User: The target is a bacterial PD(D/E)XK endonuclease domain-containing protein: MPGSNYVGKAGHLAVMSELALRGYNVAMPEIDIGDDVFVVNDATGAMWRVQVKTSRARRQKSSYRYQFRARLSSITTAQTPGLHFVFVMRAAERWRYAVIDRSVLNNYRTANNIGTLSGGYLQLPMTLHDDGRLVASRLDLTHHLEDWARWQVL

The starting design is a 67-residue minibinder: DDDDDDSPKFRGVRKQLKKILSDPKVRKFQERKAKKQGMSVNDALKTKKGMLELIKIYEELADKEEQ

Structure prediction before any mutation:
């Protein structure tokens, strides 16, 4: 359990700093029921929830492999304000981020069979190829990489 | 320092950093690494640049603990 404490907190801090650098107001909920960060766009007043999932790389011949899991109930339950997942991919001295709306992830699950259900969690391996492609369960997720701009219009 | 060194947007980052630094093992590691870079942890917490550096140091700790 000590290892998950450090790695998860590091990813959480990394995401908070990325959002603060982009001018968002970030807050941590006092009640820890799965939402790691609340984000407010002070210019528009829009607010949304964020869950951060962090994975360390396993190096392969031409790619990095990551393993994520997310509680199925978080993926299937619509909330107001809405939920986004940020999947944080740690490799050497680099962070990569996949920014995925809950409803989009749920659609990948139901329509495209992304991941594997086990014990109430979606097990979600992702492969980041050296050529820049992000793939999970044969789905091309590259357009989710560093997709922070999606939040500027919320 | 620039105008963003004490930015309100980084108050959440600072709060979270202070929380992890309450662990003596984390604090000791952070102080040792920060000293090698010519800064104290308390001074680093005052600026955006310093906090980003503390985050990098915490990432190193996380990498070591997984070995």
């Amino acid at each position: 359990m000590p290892g998950s404490n450090y790695v998860g907190k590091a990813g959480h801090l990394a995401v908070m700093s990325e959002l603060a650098l982009r001018g968002y107001n970030v807050a941590m909920p006092e009640i820890d029921i799965g939402d790691d960060v609340f984000v407010v766009n002070d210019a528009t007043g829009a607010m949304w929830r964020v869950q951060v999932k962090t994975s360390r790389a396993r190096r392969q011949k031409s790619s990095y492999r990551y393993q994520f899991r997310a509680r199925l109930s978080s993926i299937t339950t619509a909330q107001t304000p809405g939920l986004h997942f940020v999947f944080v991919m740690r490799a050497a001295e680099r962070w990569r981020y996949a920014v995925i709306d809950r409803s989009v992830l749920n659609n990948y699950r139901t329509a495209n069979n992304i991941g594997t259900l086990s014990g109430g969690y979606l097990q979600l391996p992702m492969t980041l190829h050296d050529d820049g492609r992000l793939v999970a369960s044969r789905l091309d997720l590259t357009h989710h990489l560093e997709d922070w701009a999606r939040w500027q219009v919320l | 320092d620039d105008d963003d060194d004490d930015s309100p947007k980084f108050r959440g980052v600072r709060k979270q950093l202070k929380k992890i630094l309450s662990d003596p093992k984390v604090r000791k590691f952070q102080e040792r690494k920060a000293k090698k870079q010519g800064m104290s942890v308390n001074d680093a917490l005052k600026t955006k640049k310093g906090m980003l550096e503390l985050i990098k140091i915490y990432e190193e700790l996380a990498d070591k603990e997984e070995q």

How does it sit?

Expert: Binder helices 1 and 4 lie against a largely nonpolar helical face of the target, running from Tyr6 past Leu13 to Leu21. Around it, binder Lys9 and Lys15 pair with target Asp42 and Glu30, while binder Glu59 and Asp63 pair with target Arg90. All structures and binding changes here come from computer predictions, with nothing measured. Each mutant is compared with the reference, the best design so far.

User: What does E66R do, at the end of helix 4?

Expert: It is expected to reduce affinity. Binder Glu66 rests against target Val7 and Arg56. Arginine loses Val7 and puts a positive charge beside Arg56, so repulsion is a likely cause.

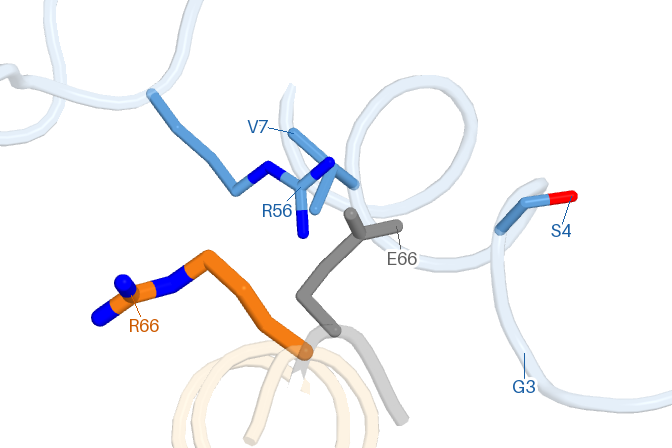
E66R near target Val7 and Arg56, with the old side chain gray, the new one orange and target residues blue. Throughout, dashed lines are the polar contacts of just the one model drawn; only those that persist from model to model count as bonds in the text.

User: And L52I, earlier in that helix?

Expert: This mutant underperforms in silico. Both side chains touch target Leu21, so the contacts offer no clear reason. Isoleucine branches closer to the backbone and may fit the helix less comfortably.

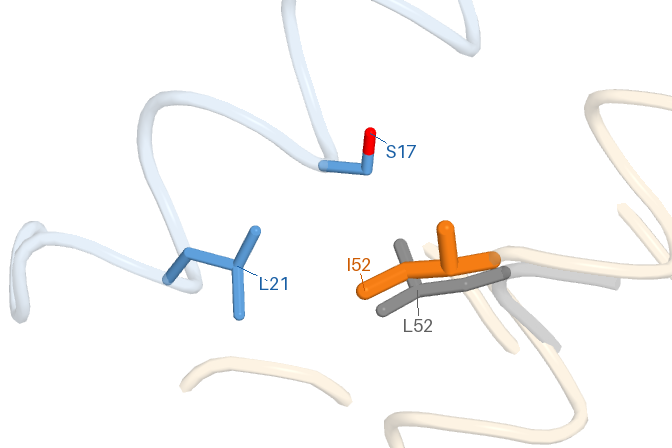
L52I with target Ser17 and Leu21.

User: What about Y58F, also in helix 4?

Expert: Y58F is expected to enhance affinity and becomes the reference. The ring keeps its place against target Tyr6, Lys9, Ala10 and Leu13, while binder Asp23 gains a hydrogen bond to Tyr6 and binder Val26 also reaches it. This mostly nonpolar site may suit a ring with no hydroxyl to bury.

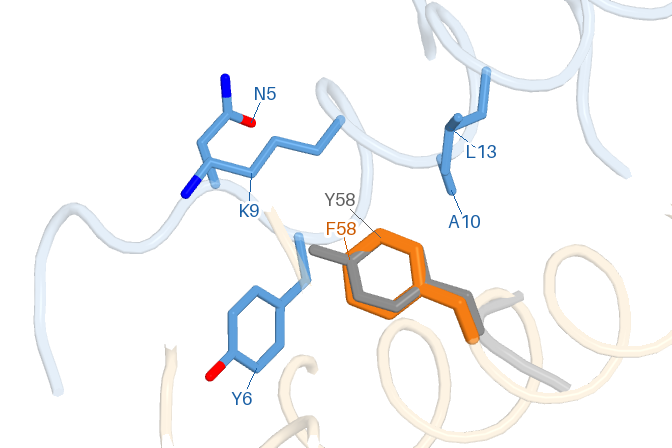
Y58F among target Tyr6, Lys9, Ala10 and Leu13.

User: How does nearby K56E fare?

Expert: It is predicted to be very harmful, and the complex can no longer be modelled reliably. Binder Lys56 has no consistent contact with the target, so no lost pairing accounts for this. Reversing the charge might disturb the binder's own acid-rich helix.

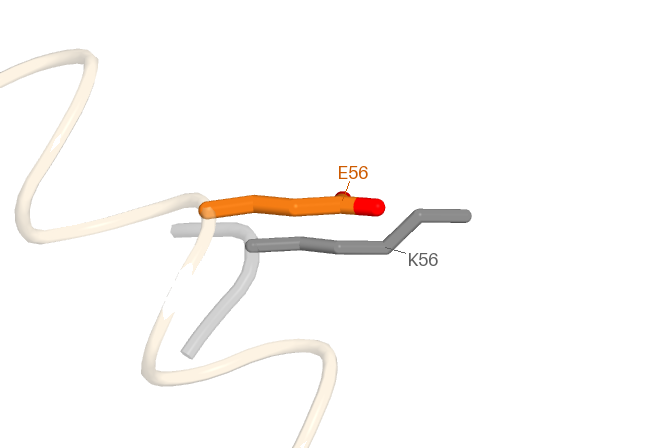
K56E, with no target residue close enough to draw.

User: And Q16L, in helix 1?

Expert: It outperforms the reference in silico and is carried forward. Leucine keeps glutamine's contacts with target Leu13, Met16 and Met28 and adds His12, although binder Lys9 loses touch with target Ala20. These largely greasy neighbours probably prefer a hydrocarbon to a polar amide.

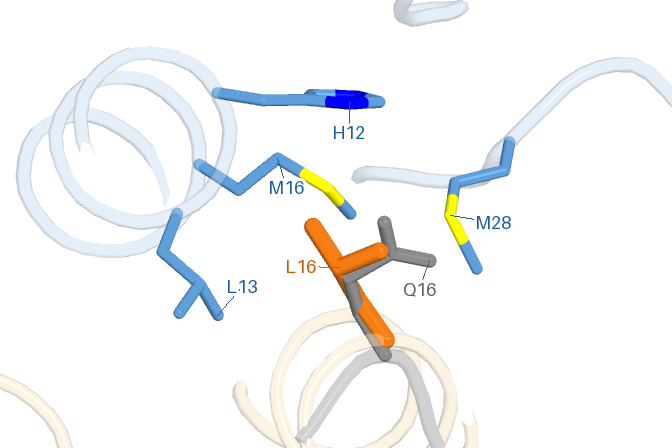
Q16L among target His12, Leu13, Met16 and Met28.

User: What happens with E59A, in helix 4?

Expert: The mutation is predicted to be helpful, and joins Y58F and Q16L in the reference. Alanine still touches target Trp95 but gives up glutamate's hydrogen bond to it and the salt bridge to Arg90. Binder Leu16 also loses target Met16, and binder Glu66 its salt bridge to Arg56. Losses alone cannot explain a gain; perhaps a small, helix-friendly residue fits more easily than a partly buried charge.

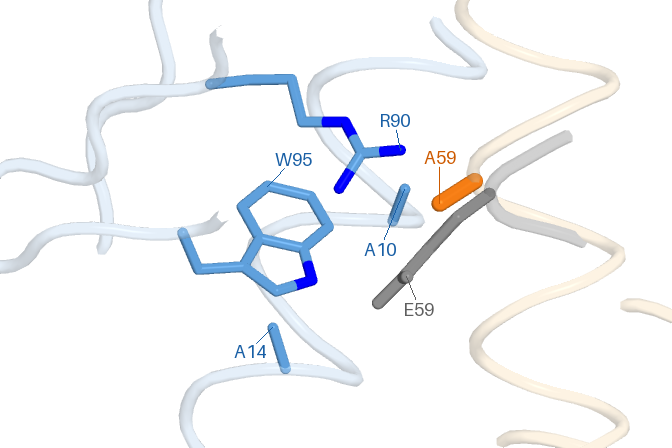
E59A with target Ala10, Ala14, Arg90 and Trp95.

User: What about P24W, in helix 2?

Expert: It is predicted to be harmless, with no real gain, and is not kept. Neither proline nor tryptophan engages the target consistently, so the large ring seems to have nothing to grip.

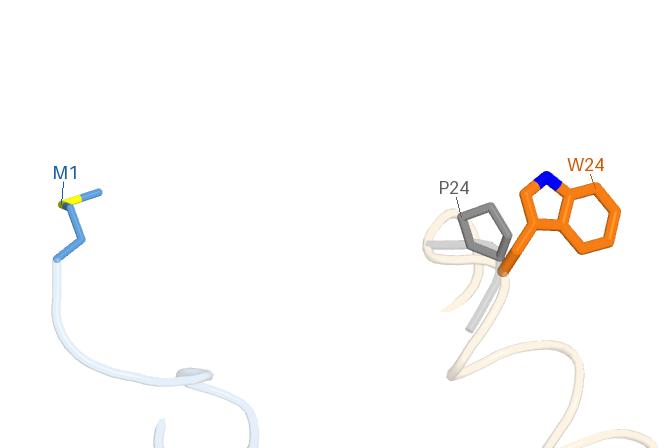
P24W near target Met1.

User: And K19E, in helix 1?

Expert: Expected affinity stays about the same, as does the reference. Lysine has no lasting target contact and glutamate only grazes target Met28, suggesting that charge matters little here.

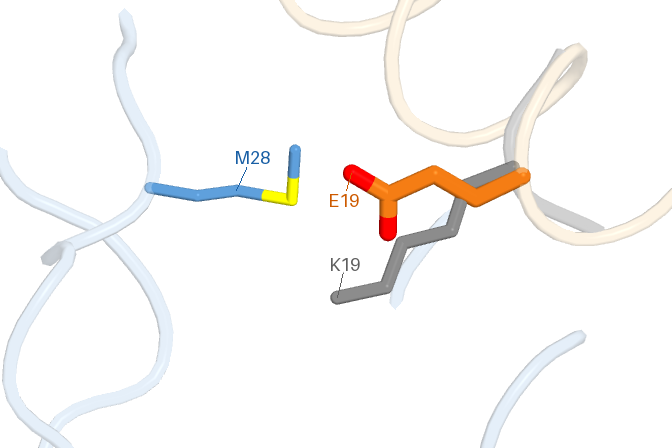
K19E near target Met28.

User: How does A62L do, in helix 4?

Expert: It underperforms in silico. Alanine sits against target Tyr6 and Val7; leucine keeps Val7 and reaches Ala10, Arg90 and Trp95, but leaves Tyr6. Binder Val13 gains target Ser17, yet binder Glu65 loses Tyr6, and Glu66 its close fit with Val7 and Arg56. The extra bulk may lever the helix end away.

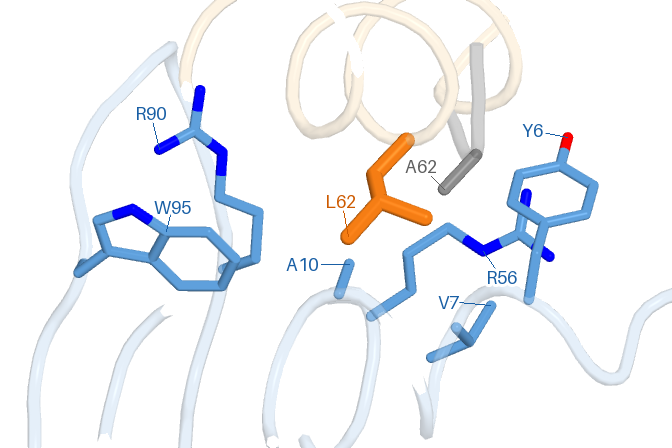
A62L among target Tyr6, Val7, Ala10, Arg90 and Trp95.

User: And I55V, in the same helix?

Expert: In silico it roughly matches the reference, which stays. Valine preserves the contact with target Leu13, and binder Glu66 regains its salt bridge to target Arg56. Isoleucine's extra carbon appears dispensable.

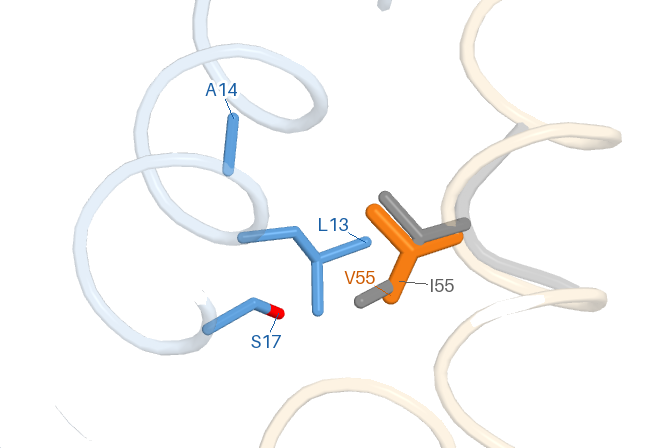
I55V with target Leu13, Ala14 and Ser17.

User: What does L61D do, further along?

Expert: It is expected to reduce affinity sharply. Leucine lies against target Tyr6, whereas aspartate merely brushes Pro2. Binder Asp23 loses its hydrogen bond to Tyr6 and binder Glu66 leaves target Val7, despite pairing with Arg56. A short, charged side chain is probably poor cover for an aromatic ring.

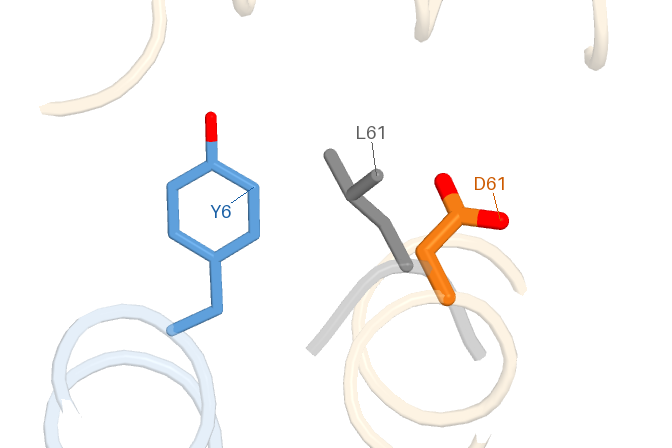
L61D beside target Tyr6.

User: What about K48R, earlier in helix 4?

Expert: The swap is predicted to be harmless but no better, so lysine stays. Arginine keeps the charge and makes only glancing contact with target Leu21, where lysine sits more closely. That contact may contribute little.

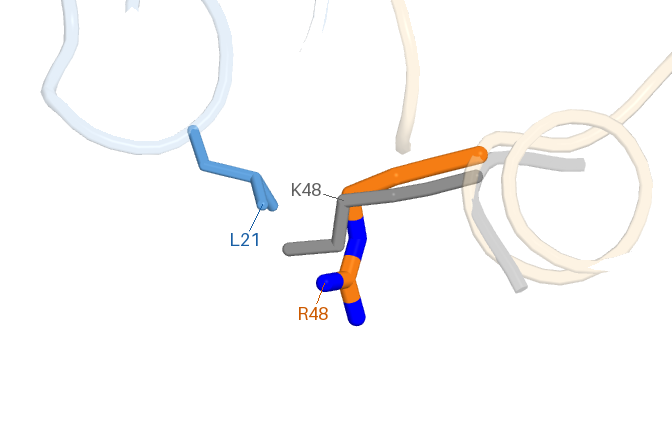
K48R beside target Leu21.

User: And D23E, in the loop after helix 1?

Expert: Little change in affinity is expected, and it is not adopted. Glutamate trades contact with target Met1 for contact with Tyr6 and keeps the hydrogen bond to Tyr6. Either acid apparently serves.

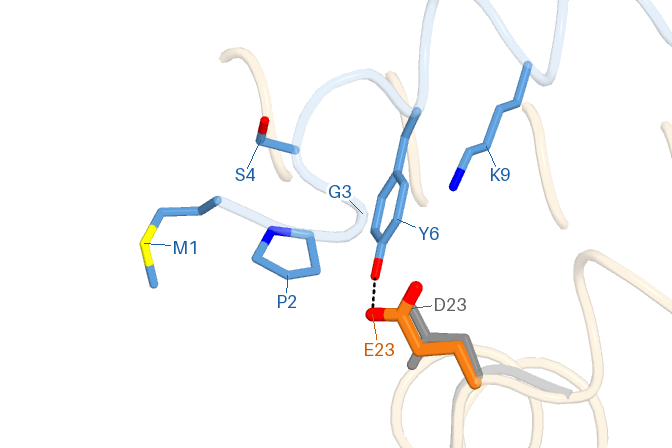
D23E near target Met1, Tyr6 and Lys9.

User: How does L16F compare, in helix 1?

Expert: It performs about as well in silico, so leucine remains. The ring keeps target His12, Leu13 and Met28 and adds Lys9, while binder Lys15 loses Met28 and binder Glu66 loses target Val7. Nonpolar character seems to matter more here than size.

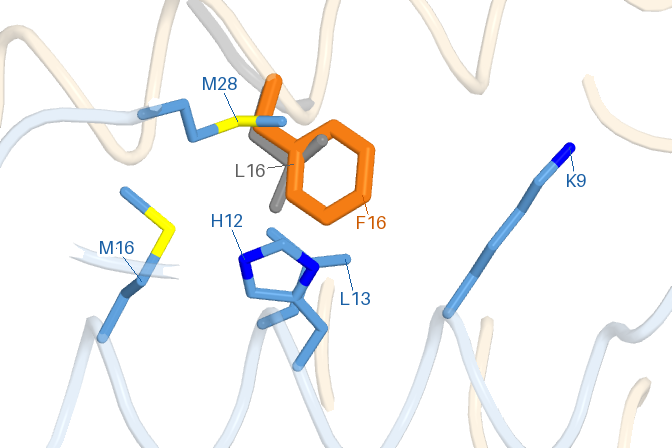
L16F among target Lys9, His12, Leu13, Met16 and Met28.

User: What happens with D63H, in helix 4?

Expert: D63H is predicted to be harmful. Aspartate forms a salt bridge with target Arg90 and a backbone hydrogen bond with Arg56. Histidine holds neither, and binder Lys9 sits less closely against target Gly23. This basic patch likely favors an acid at position 63.

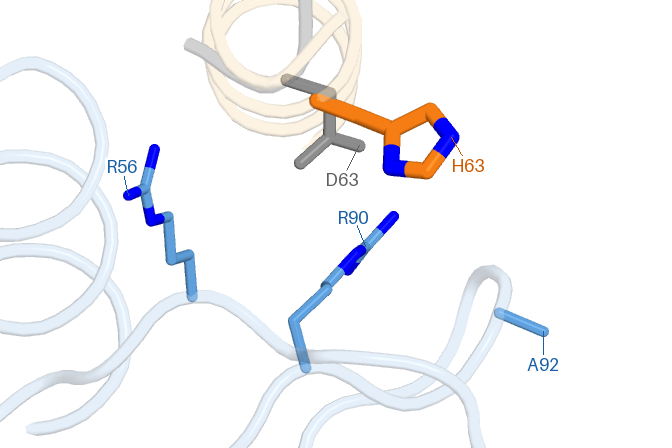
D63H near target Arg56 and Arg90.

User: And F10Y, in helix 1?

Expert: The prediction is reduced affinity. Both rings touch target Ala20 and Leu21, so the contacts leave the cause open. As at binder position 58, a hydroxyl may be costly in nonpolar surroundings.

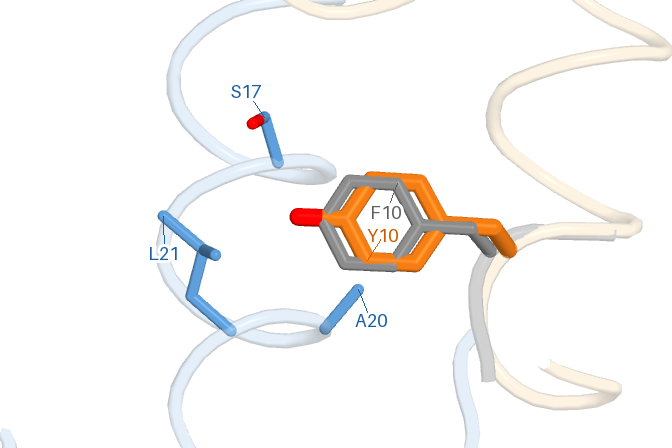
F10Y with target Ser17, Ala20 and Leu21.

User: What about Q67I, at the C-terminus?

Expert: It is predicted to be harmless, without benefit, and is left out. Glutamine just skims target Arg56, and isoleucine finds no regular partner. Binder Lys25 gains target Tyr6 and binder Ala62 a backbone hydrogen bond to Arg56, while Glu66 loses target Val7. The terminal side chain seems unimportant.

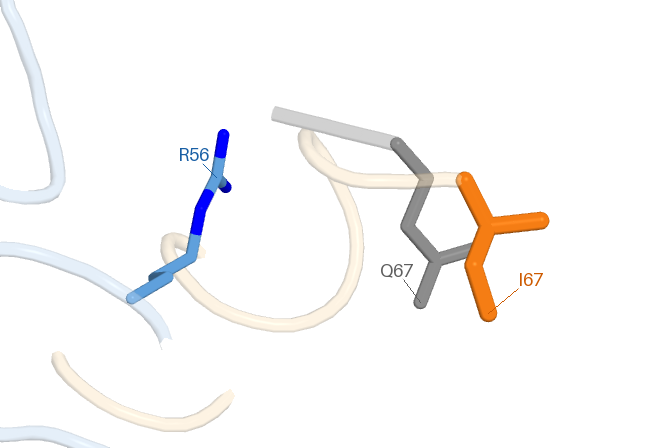
Q67I near target Arg56.

User: Which design comes out best?

Expert: Q16L+Y58F+E59A, which far outperforms the starting design in silico and has a confidently predicted interface. Its sequence is: DDDDDDSPKFRGVRKLLKKILSDPKVRKFQERKAKKQGMSVNDALKTKKGMLELIKIFAELADKEEQ

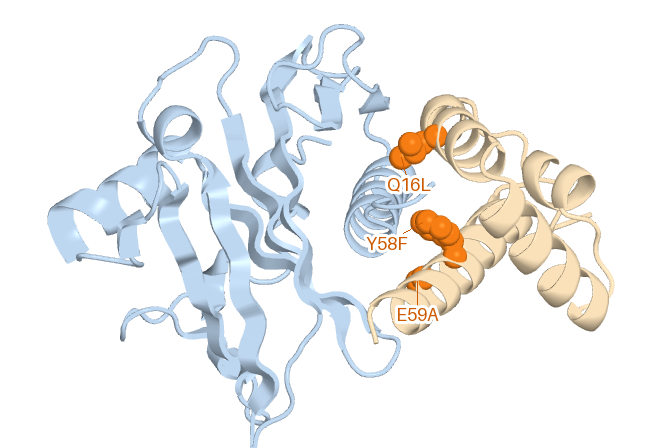
The final complex, with the target pale blue, the binder pale orange and side chains that differ from the start as orange spheres.

User: So what does this target want from a binder?

Expert: The predictions favor nonpolar cover along the target's helical face. That means phenylalanine over tyrosine at binder positions 10 and 58, leucine or phenylalanine at 16, and isoleucine or valine at 55. Leucine is favored at 52, against target Leu21, and at 61, against target Tyr6, which also takes a hydrogen bond from either acid at binder 23. Alanine suits 59 and 62, facing target Trp95 and Val7 respectively.

At the rim, the predictions favor binder Asp63 and Glu66 toward target Arg90 and Arg56. Binder Lys9 and Lys15 keep their modelled salt bridges, though neither is mutated here. Positions 19, 24, 48 and 67 tolerate the changes tried.

The changes to avoid are bulk at binder 62, a positive charge at 66, loss of the acid at 63 and, above all, aspartate at 61 or glutamate at 56, the latter predicted to be damaging even without a direct target contact.